Q: The target is NADH-quinone oxidoreductase subunit 15 from Thermus thermophilus.

Target sequence: SASSERELYEAWVELLSWMREYAQAKGVRFEKEADFPDFIYRMERPYDLPTTIMTASLSDGLGEPFLLADVSPRHAKLKRIGLRLPRAHIHLHAHYEPGKGLVTGKIPLTKERFFALADRAREALAFA

Starting minibinder: MSILERLADEAFEEAGPEGIDAALVEIARRNKRYFREPDDVLEKLHRAYREARARGWEMGSYLRLYRKLLILMEE

In silico complex, binder last:
Amino acid sequence: SASSERELYEAWVELLSWMREYAQAKGVRFEKEADFPDFIYRMERPYDLPTTIMTASLSDGLGEPFLLADVSPRHAKLKRIGLRLPRAHIHLHAHYEPGKGLVTGKIPLTKERFFALADRAREALAFA
Amino acid sequence: MSILERLADEAFEEAGPEGIDAALVEIARRNKRYFREPDDVLEKLHRAYREARARGWEMGSYLRLYRKLLILMEE
Repeated sequence: SASSERELYEAWVELLSWMREYAQAKGVRFEKEADFPDFIYRMERPYDLPTTIMTASLSDGLGEPFLLADVSPRHAKLKRIGLRLPRAHIHLHAHYEPGKGLVTGKIPLTKERFFALADRAREALAFA
Repeated sequence: MSILERLADEAFEEAGPEGIDAALVEIARRNKRYFREPDDVLEKLHRAYREARARGWEMGSYLRLYRKLLILMEE
């Protein structure tokens, strides 16, 4: 429905803000694909369902991403955002739950938990 | 050597520094039937990215390449 799509859009925008804040705090690089700024800029206009896959990343000093986020048009109806930790070969889904926000499995994905996840994603290089 | 490792080598041979991203996507497309999970391709992408940087090549956006591979795999 339209409210579910708006909620997913708002969750994506919030996740991007967490990624930007993490990047500023830790001195790593936040990047999003150029197509995805249009998604964010459309906050000044009625939200449109994404017509293509949107992606964002956090990467360290060599430009190699340690955390990736994505949402596709096919998964927008499922109210979920993909989170990948490529170095650890982990793929998670964050679902939007009305009244709770983003959750992974049964556990809320708060900004603090996201920062902890991002820290662990960076540290995965130490094991390889 | 796995088929994916050969594909990365073919991409480096075919593309040179400016075309590596497009070459990786096209070779992955030709050989999609050998990929079981998106993560199989993602590991090779990381390897190719590191090798290009080791060669002193200026890589394009990793994120753009990742997005193209997700589209290809239809997650």

A: All structures and binding changes here come from computational predictions, not measurements.

Q: What does H46R do to the starting binder?

A: It is predicted to weaken binding greatly. In the parent, meaning the best design so far, His46 on helix 3 hydrogen-bonds to the target's Glu64 and rests against its Pro86. Arginine could in principle pair with that glutamate, but this design has no reliable bound pose, so contacts cannot explain the loss.

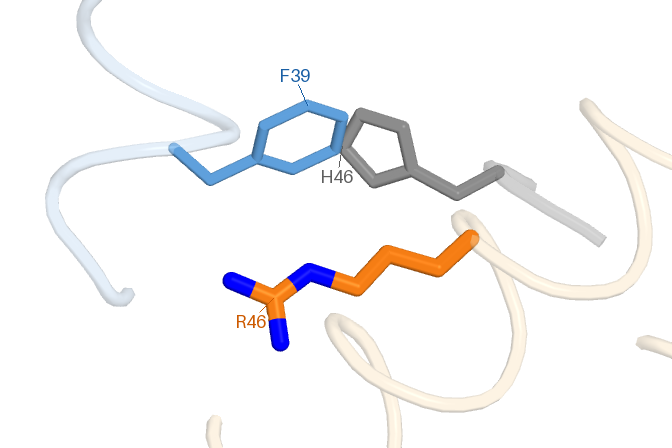
H46R near target Phe39, with the parent overlaid on the new pose, the old side chain in gray, the new one in orange and the target in blue. Throughout, dashed lines are the polar contacts of just the one model drawn; a bond that most other predictions lack is treated as absent in the text.

Q: What about L42Y together with Y62L?

A: Predicted binding is much reduced. The parent's Leu42 has no steady contact, while its Tyr62, on helix 4, lies against target Pro65 and Leu68. Losing that broad ring may cost nonpolar contact, but the new complex is too uncertain to inspect, and either edit could be responsible.

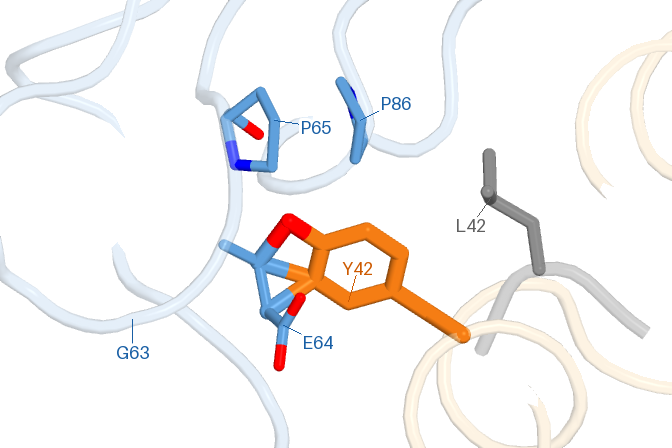
L42Y with target Gly63, Glu64, Pro65 and Pro86.

Q: How does I27V fare?

A: Predicted binding is essentially unchanged, so the parent stays. Binder position 27, in helix 2, makes no lasting contact with either side chain. Elsewhere, binder Leu42 gains contact with target Leu68 and binder Glu74 hydrogen-bonds to target Ser72, while binder Arg64 loses its salt bridge to target Glu33.

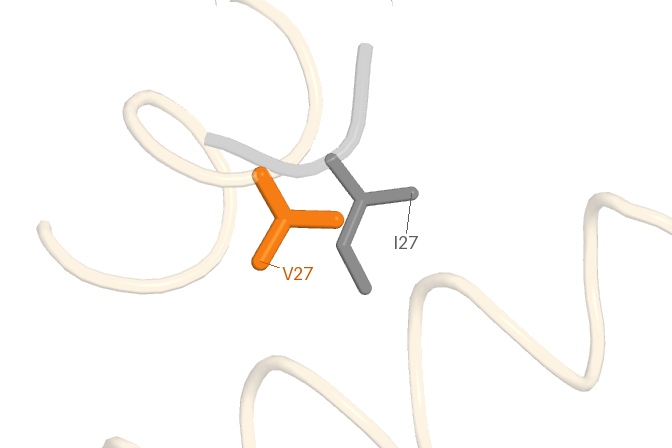
I27V, with no target residue close enough to draw.

Q: And D21A, R36P, D39E and Y66R in one design?

A: That design is predicted to bind far more weakly, and its placement on the target is unresolved. The parent's Asp21 and Arg36 lack steady contacts, and its Asp39 forms a salt bridge with target Arg84. Its Tyr66 sits against target Thr55, Leu68 and Arg84 and hydrogen-bonds to Asp70 and Arg84. Arginine plausibly fits poorly where a ring and hydroxyl do both jobs, though no edit is isolated.

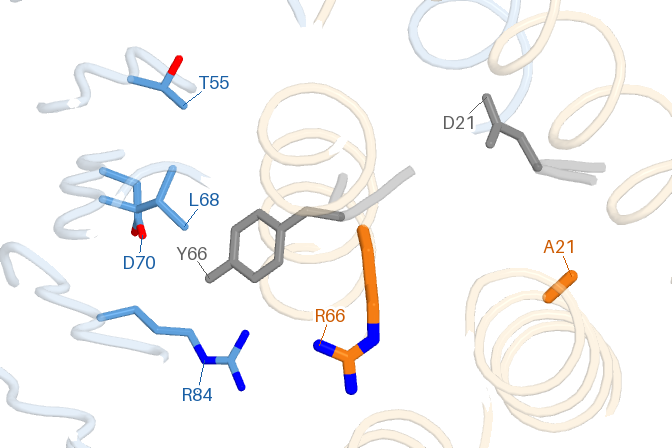
Y66R and D21A with target Thr55, Leu68, Asp70 and Arg84.

Q: What does D39E do alone?

A: It leaves predicted binding about the same and is not kept. The longer acid on helix 3 preserves the salt bridge to target Arg84 and also touches and hydrogen-bonds to target His91. Added contacts need not bring a net gain. This also suggests that D39E alone does not account for the previous design's loss.

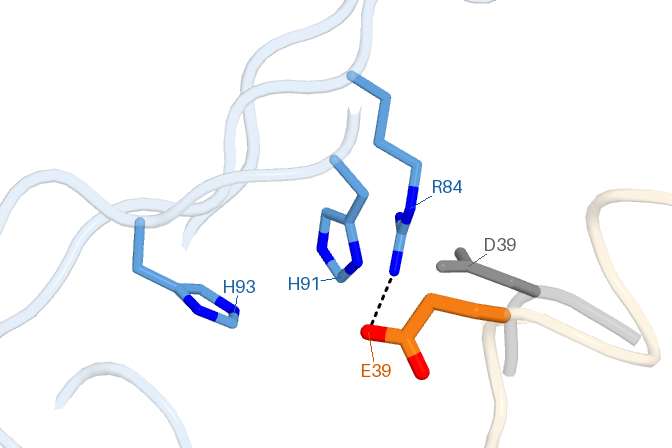
D39E with target Arg84, His91 and His93, the parent overlaid on the new pose.

Q: What happens with R53V, R67Y, E74R and E75N?

A: Together they are predicted to impair binding severely. The parent's Arg53 hydrogen-bonds to the backbone of target Leu62. Its Arg67 forms a salt bridge with target Asp35 and hydrogen-bonds to target Thr52 and the Ile53 backbone. Its Glu74 and Glu75 have no steady partners. Removing both arginines is a plausible cause, but no dependable pose emerges to check that.

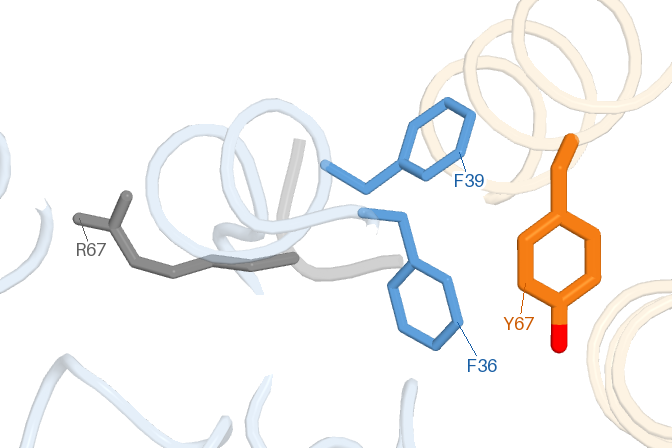
R67Y with target Phe36 and Phe39, the parent overlaid on the new pose.

Q: How about Y62V with E74H?

A: This pair is predicted to diminish binding sharply, leaving no well-defined complex. The parent's Glu74 has no regular contact, whereas its Tyr62 covers target Pro65 and Leu68. A short, branched valine may not span that patch, although the two edits cannot be separated.

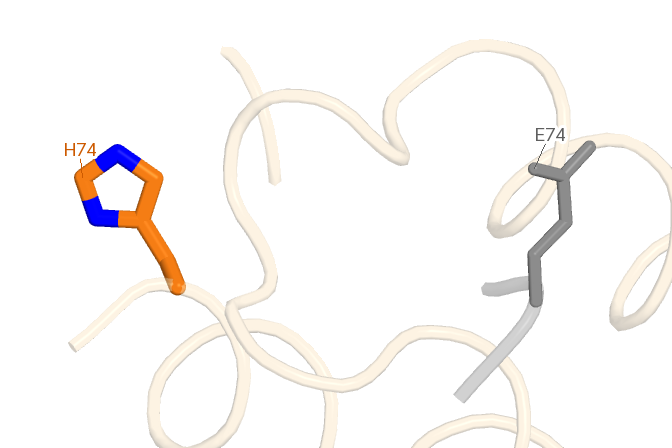
E74H, with the parent overlaid and no target residue close enough to draw.

Q: What does H46Q do?

A: Predicted binding is greatly reduced. Glutamine can donate a hydrogen bond, as the parent's His46 does to target Glu64, but that ability is apparently not enough here. Without a trustworthy pose, the reason remains open.

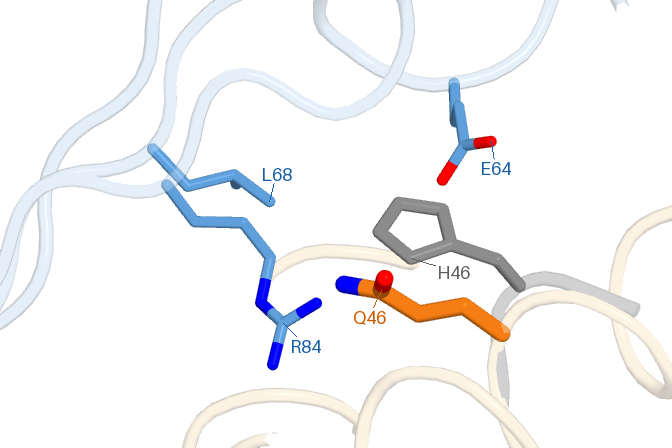
H46Q with target Glu64, Leu68 and Arg84, the parent overlaid on the new pose.

Q: And Y34F combined with H46R?

A: The combination is predicted to bind much more weakly, again with no settled pose. The parent's Tyr34, in helix 2, has no steady target contact, and removing its hydroxyl does not offset the loss seen with H46R alone.

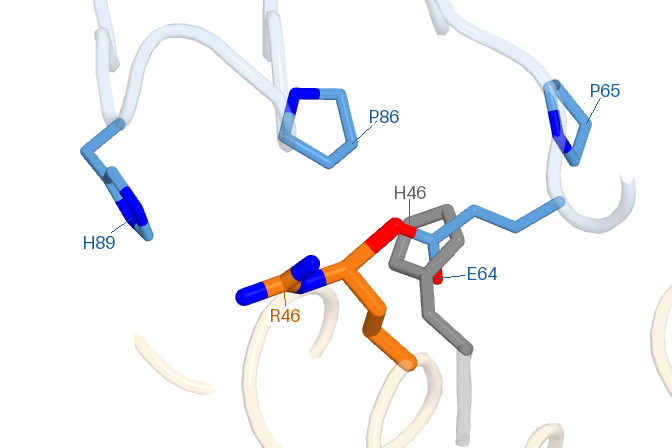
H46R with target Glu64, Pro65, Pro86 and His89.

Q: What about H46K with E75D?

A: These edits are predicted to weaken binding substantially. The parent's Glu75 ends the chain and has no regular partner. Lysine at binder position 46 offers a positive charge for target Glu64, but the binder cannot be placed reliably, so a complementary charge seems insufficient in this design.

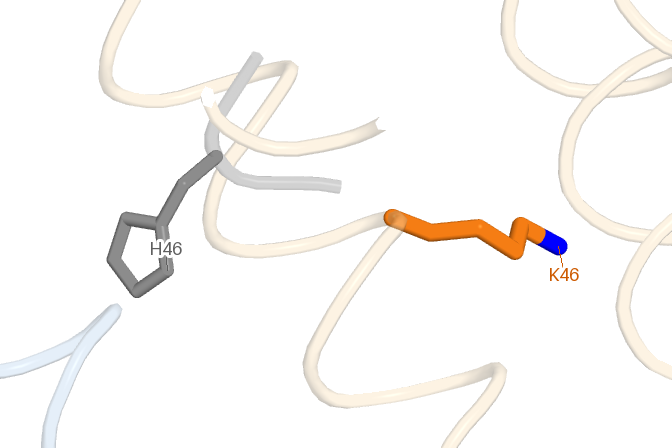
H46K, with the parent overlaid and no target residue close enough to draw.

Q: What comes of H46R, R47Y, A54R and K68E together?

A: They are predicted to strengthen binding greatly, and this design becomes the parent. Where histidine made a hydrogen bond, binder Arg46 forms a salt bridge with target Glu64, and it also hydrogen-bonds to the backbone of target Pro86. Its guanidinium group can serve both partners at once. Elsewhere, binder Pro38 meets target Arg84 and binder Tyr62 meets target Glu64, while the binder's Asp39 and Arg64 lose their salt bridges.

The other three edited positions have no steady target contact before or after. Yet H46R alone is predicted to impair binding, so one or more of them appears to matter, in a way the contacts do not reveal.

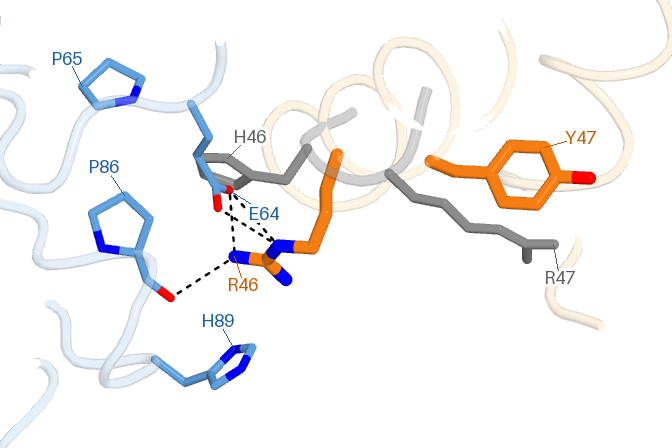
H46R and R47Y with target Glu64, Pro65, Pro86 and His89.

Q: On that parent, what do D21E, R46D, S61A and Y62L do?

A: Predicted binding is far lower, with no credible bound arrangement. The parent's Asp21 has no steady contact, and its Ser61 only grazes target Glu31 and Glu33. The likelier causes are an acid replacing the arginine paired with target Glu64, and the loss of the ring lying along target Gly63, Glu64 and Pro65. Neither is isolated here.

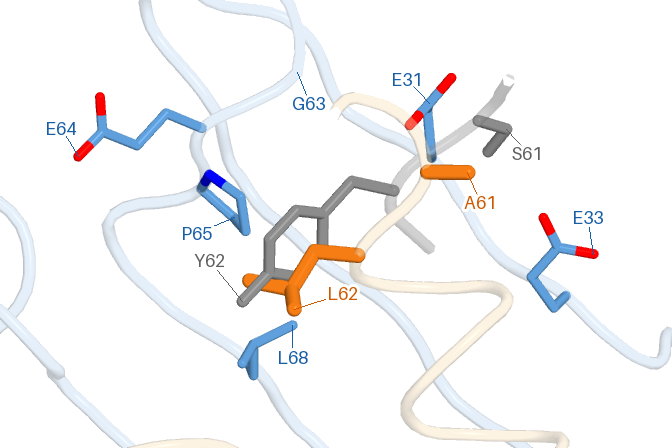
Y62L and S61A with target Glu31, Glu33, Gly63, Glu64, Pro65 and Leu68.

Q: How does L70V compare?

A: It is predicted to weaken binding, though with some doubt, and is not kept. The parent's Leu70, on helix 4, touches target Ile53 and Asp70. Valine keeps Ile53, loses Asp70 and makes a backbone hydrogen bond to target His75. Binder Arg67 also loses its hold on target Thr55 and the Ile53 backbone. The shorter side chain may shift how the helix sits, at a cost that new contacts with target Lys77 seem not to repay.

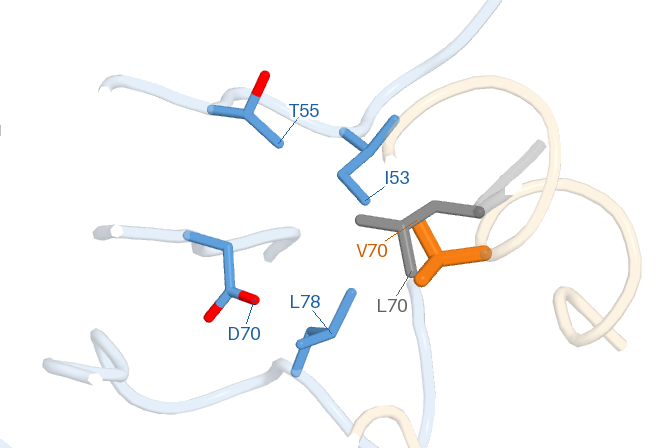
L70V with target Ile53, Thr55, Asp70 and Leu78.

Q: What about I27V with Y49L?

A: This design is predicted to bind more tightly and becomes the parent. Binder Val27 still has no steady contact. On helix 3, binder Tyr49 touches only target Gly63, whereas leucine touches both Gly63 and Glu64, so it may fit this loop better. The earlier neutral result for I27V points toward Y49L, but that comparison involves a different parent.

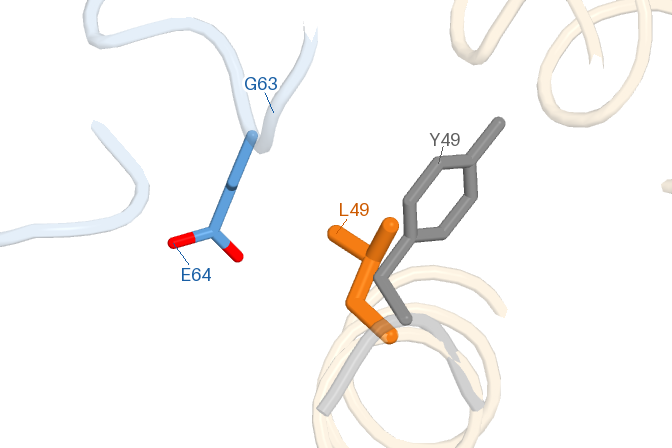
Y49L with target Gly63 and Glu64.

Q: What does R46D do by itself?

A: It is predicted to diminish binding greatly. The salt bridge to target Glu64 and the hydrogen bond to the target's Pro86 backbone both disappear, and the aspartate puts a negative charge close to that glutamate. Lost bonds and repulsion probably outweigh the links that binder Asp39 gains to target Arg84 and His91.

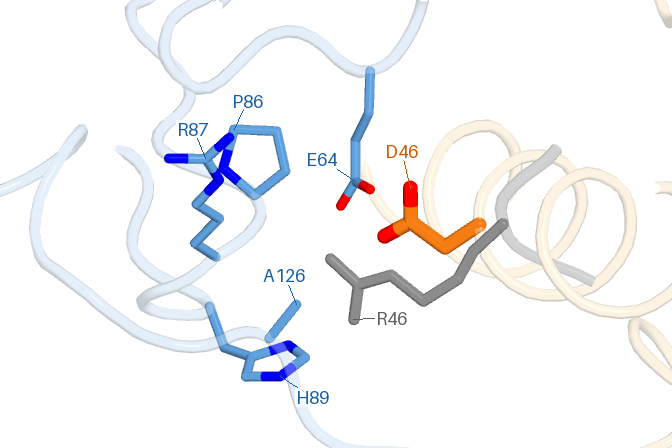
R46D with target Glu64, Pro86, Arg87 and His89.

Q: And S61N, Y62H, Y66H and I71Y?

A: Predicted binding is strongly reduced, and the pose is uncertain. The parent's two tyrosines both touch target Leu68, and its Tyr66 hydrogen-bonds to target Asp70 and Arg84. Smaller, more polar histidines may supply neither the coverage nor the reach. Binder Ile71, against target Ile53, also gives way to a bulkier residue, so the loss cannot be assigned to one edit.

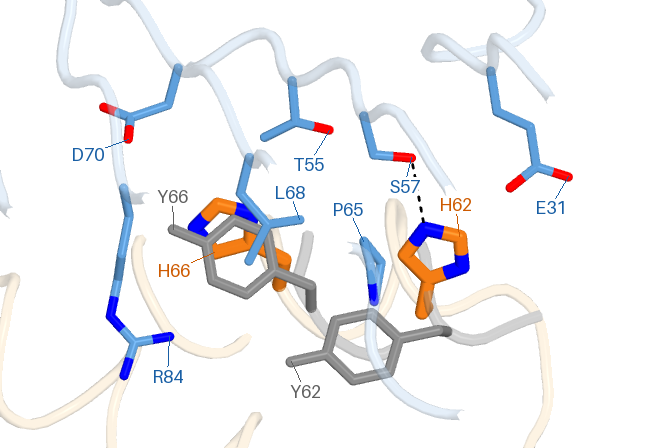
Y62H and Y66H with target Thr55, Pro65, Leu68, Asp70 and Arg84.

Q: What is the effect of K44F?

A: It is predicted to improve binding slightly, and the edit is carried forward. Neither lysine nor phenylalanine at this helix 3 position contacts the target steadily. Nearby, binder Asp39 now touches and hydrogen-bonds to target His91, and binder Leu42 settles against target Pro86. The benefit may be indirect, through a small adjustment of the helix.

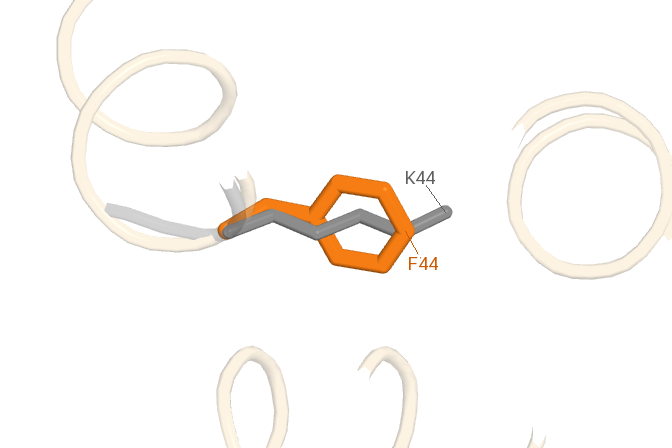
K44F, with no target residue close enough to draw.

Q: How about L42D, R46E, M59A and Y66M?

A: The design is predicted to bind far more weakly, with no reliable pose. The parent's Met59 has no steady contact, but the other edits put a charge where leucine meets target Pro86, replace the partner of target Glu64 with an acid, and remove the hydroxyl that bonds to target Asp70 and Arg84. Any of these could contribute.

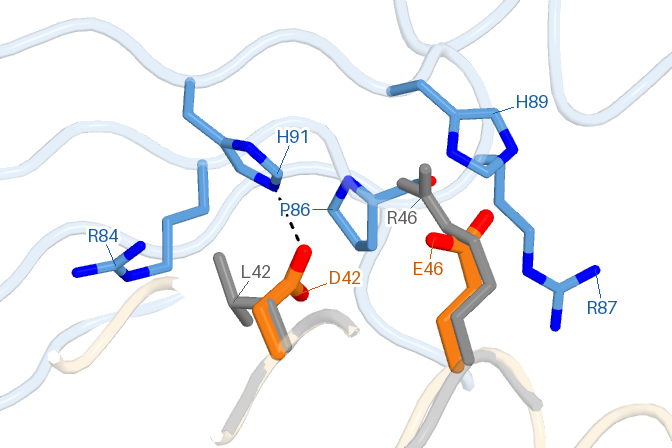
R46E and L42D with target Arg84, Pro86, Arg87, His89 and His91, the parent overlaid on the new pose.

Q: Which design is best overall?

A: The one carrying I27V, K44F, H46R, R47Y, Y49L, A54R and K68E. It is predicted to bind far more tightly than the starting binder, and its interface is modelled with confidence.

Final sequence: MSILERLADEAFEEAGPEGIDAALVEVARRNKRYFREPDDVLEFLRYALREARRRGWEMGSYLRLYRELLILMEE

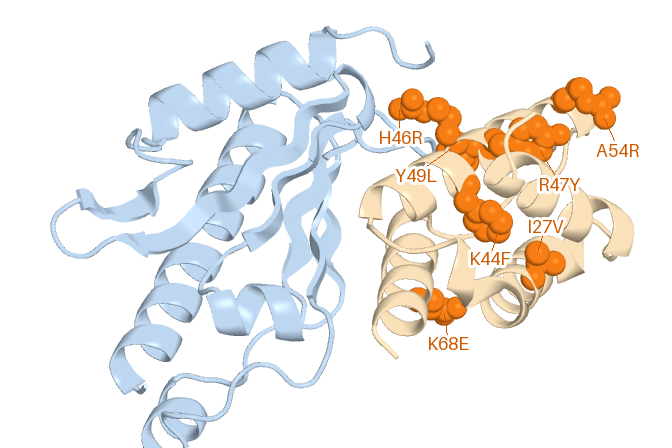
The whole final complex, with the target in pale blue, the binder in pale orange and side chains that differ from the start as orange spheres.

Q: What does this target want from a binder?

A: The predictions favor an interface carried by binder helices 3 and 4. On helix 3, they favor Arg46 pairing with target Glu64 and reaching the target's Pro86 backbone, flanked by the binder's nonpolar Leu42 and Leu49. That arginine is favored only in designs that also carry R47Y, A54R and K68E, so positions without steady contacts deserve attention too.

On helix 4, they favor keeping Tyr62 over target Pro65 and Leu68, and Tyr66 with its hydroxyl bonded to target Asp70 and Arg84. Binder Arg67 supplies hydrogen bonds to target Thr52 and Ile53. Support for these three comes from contacts and combined edits only. The binder's Leu70 and Ile71 provide nonpolar cover for target Ile53, and its Leu63, never varied, lies across the target's strands.

The predictions argue against an acid at binder position 46, against combinations that replace either interface tyrosine, and probably against shortening binder Leu70 to valine.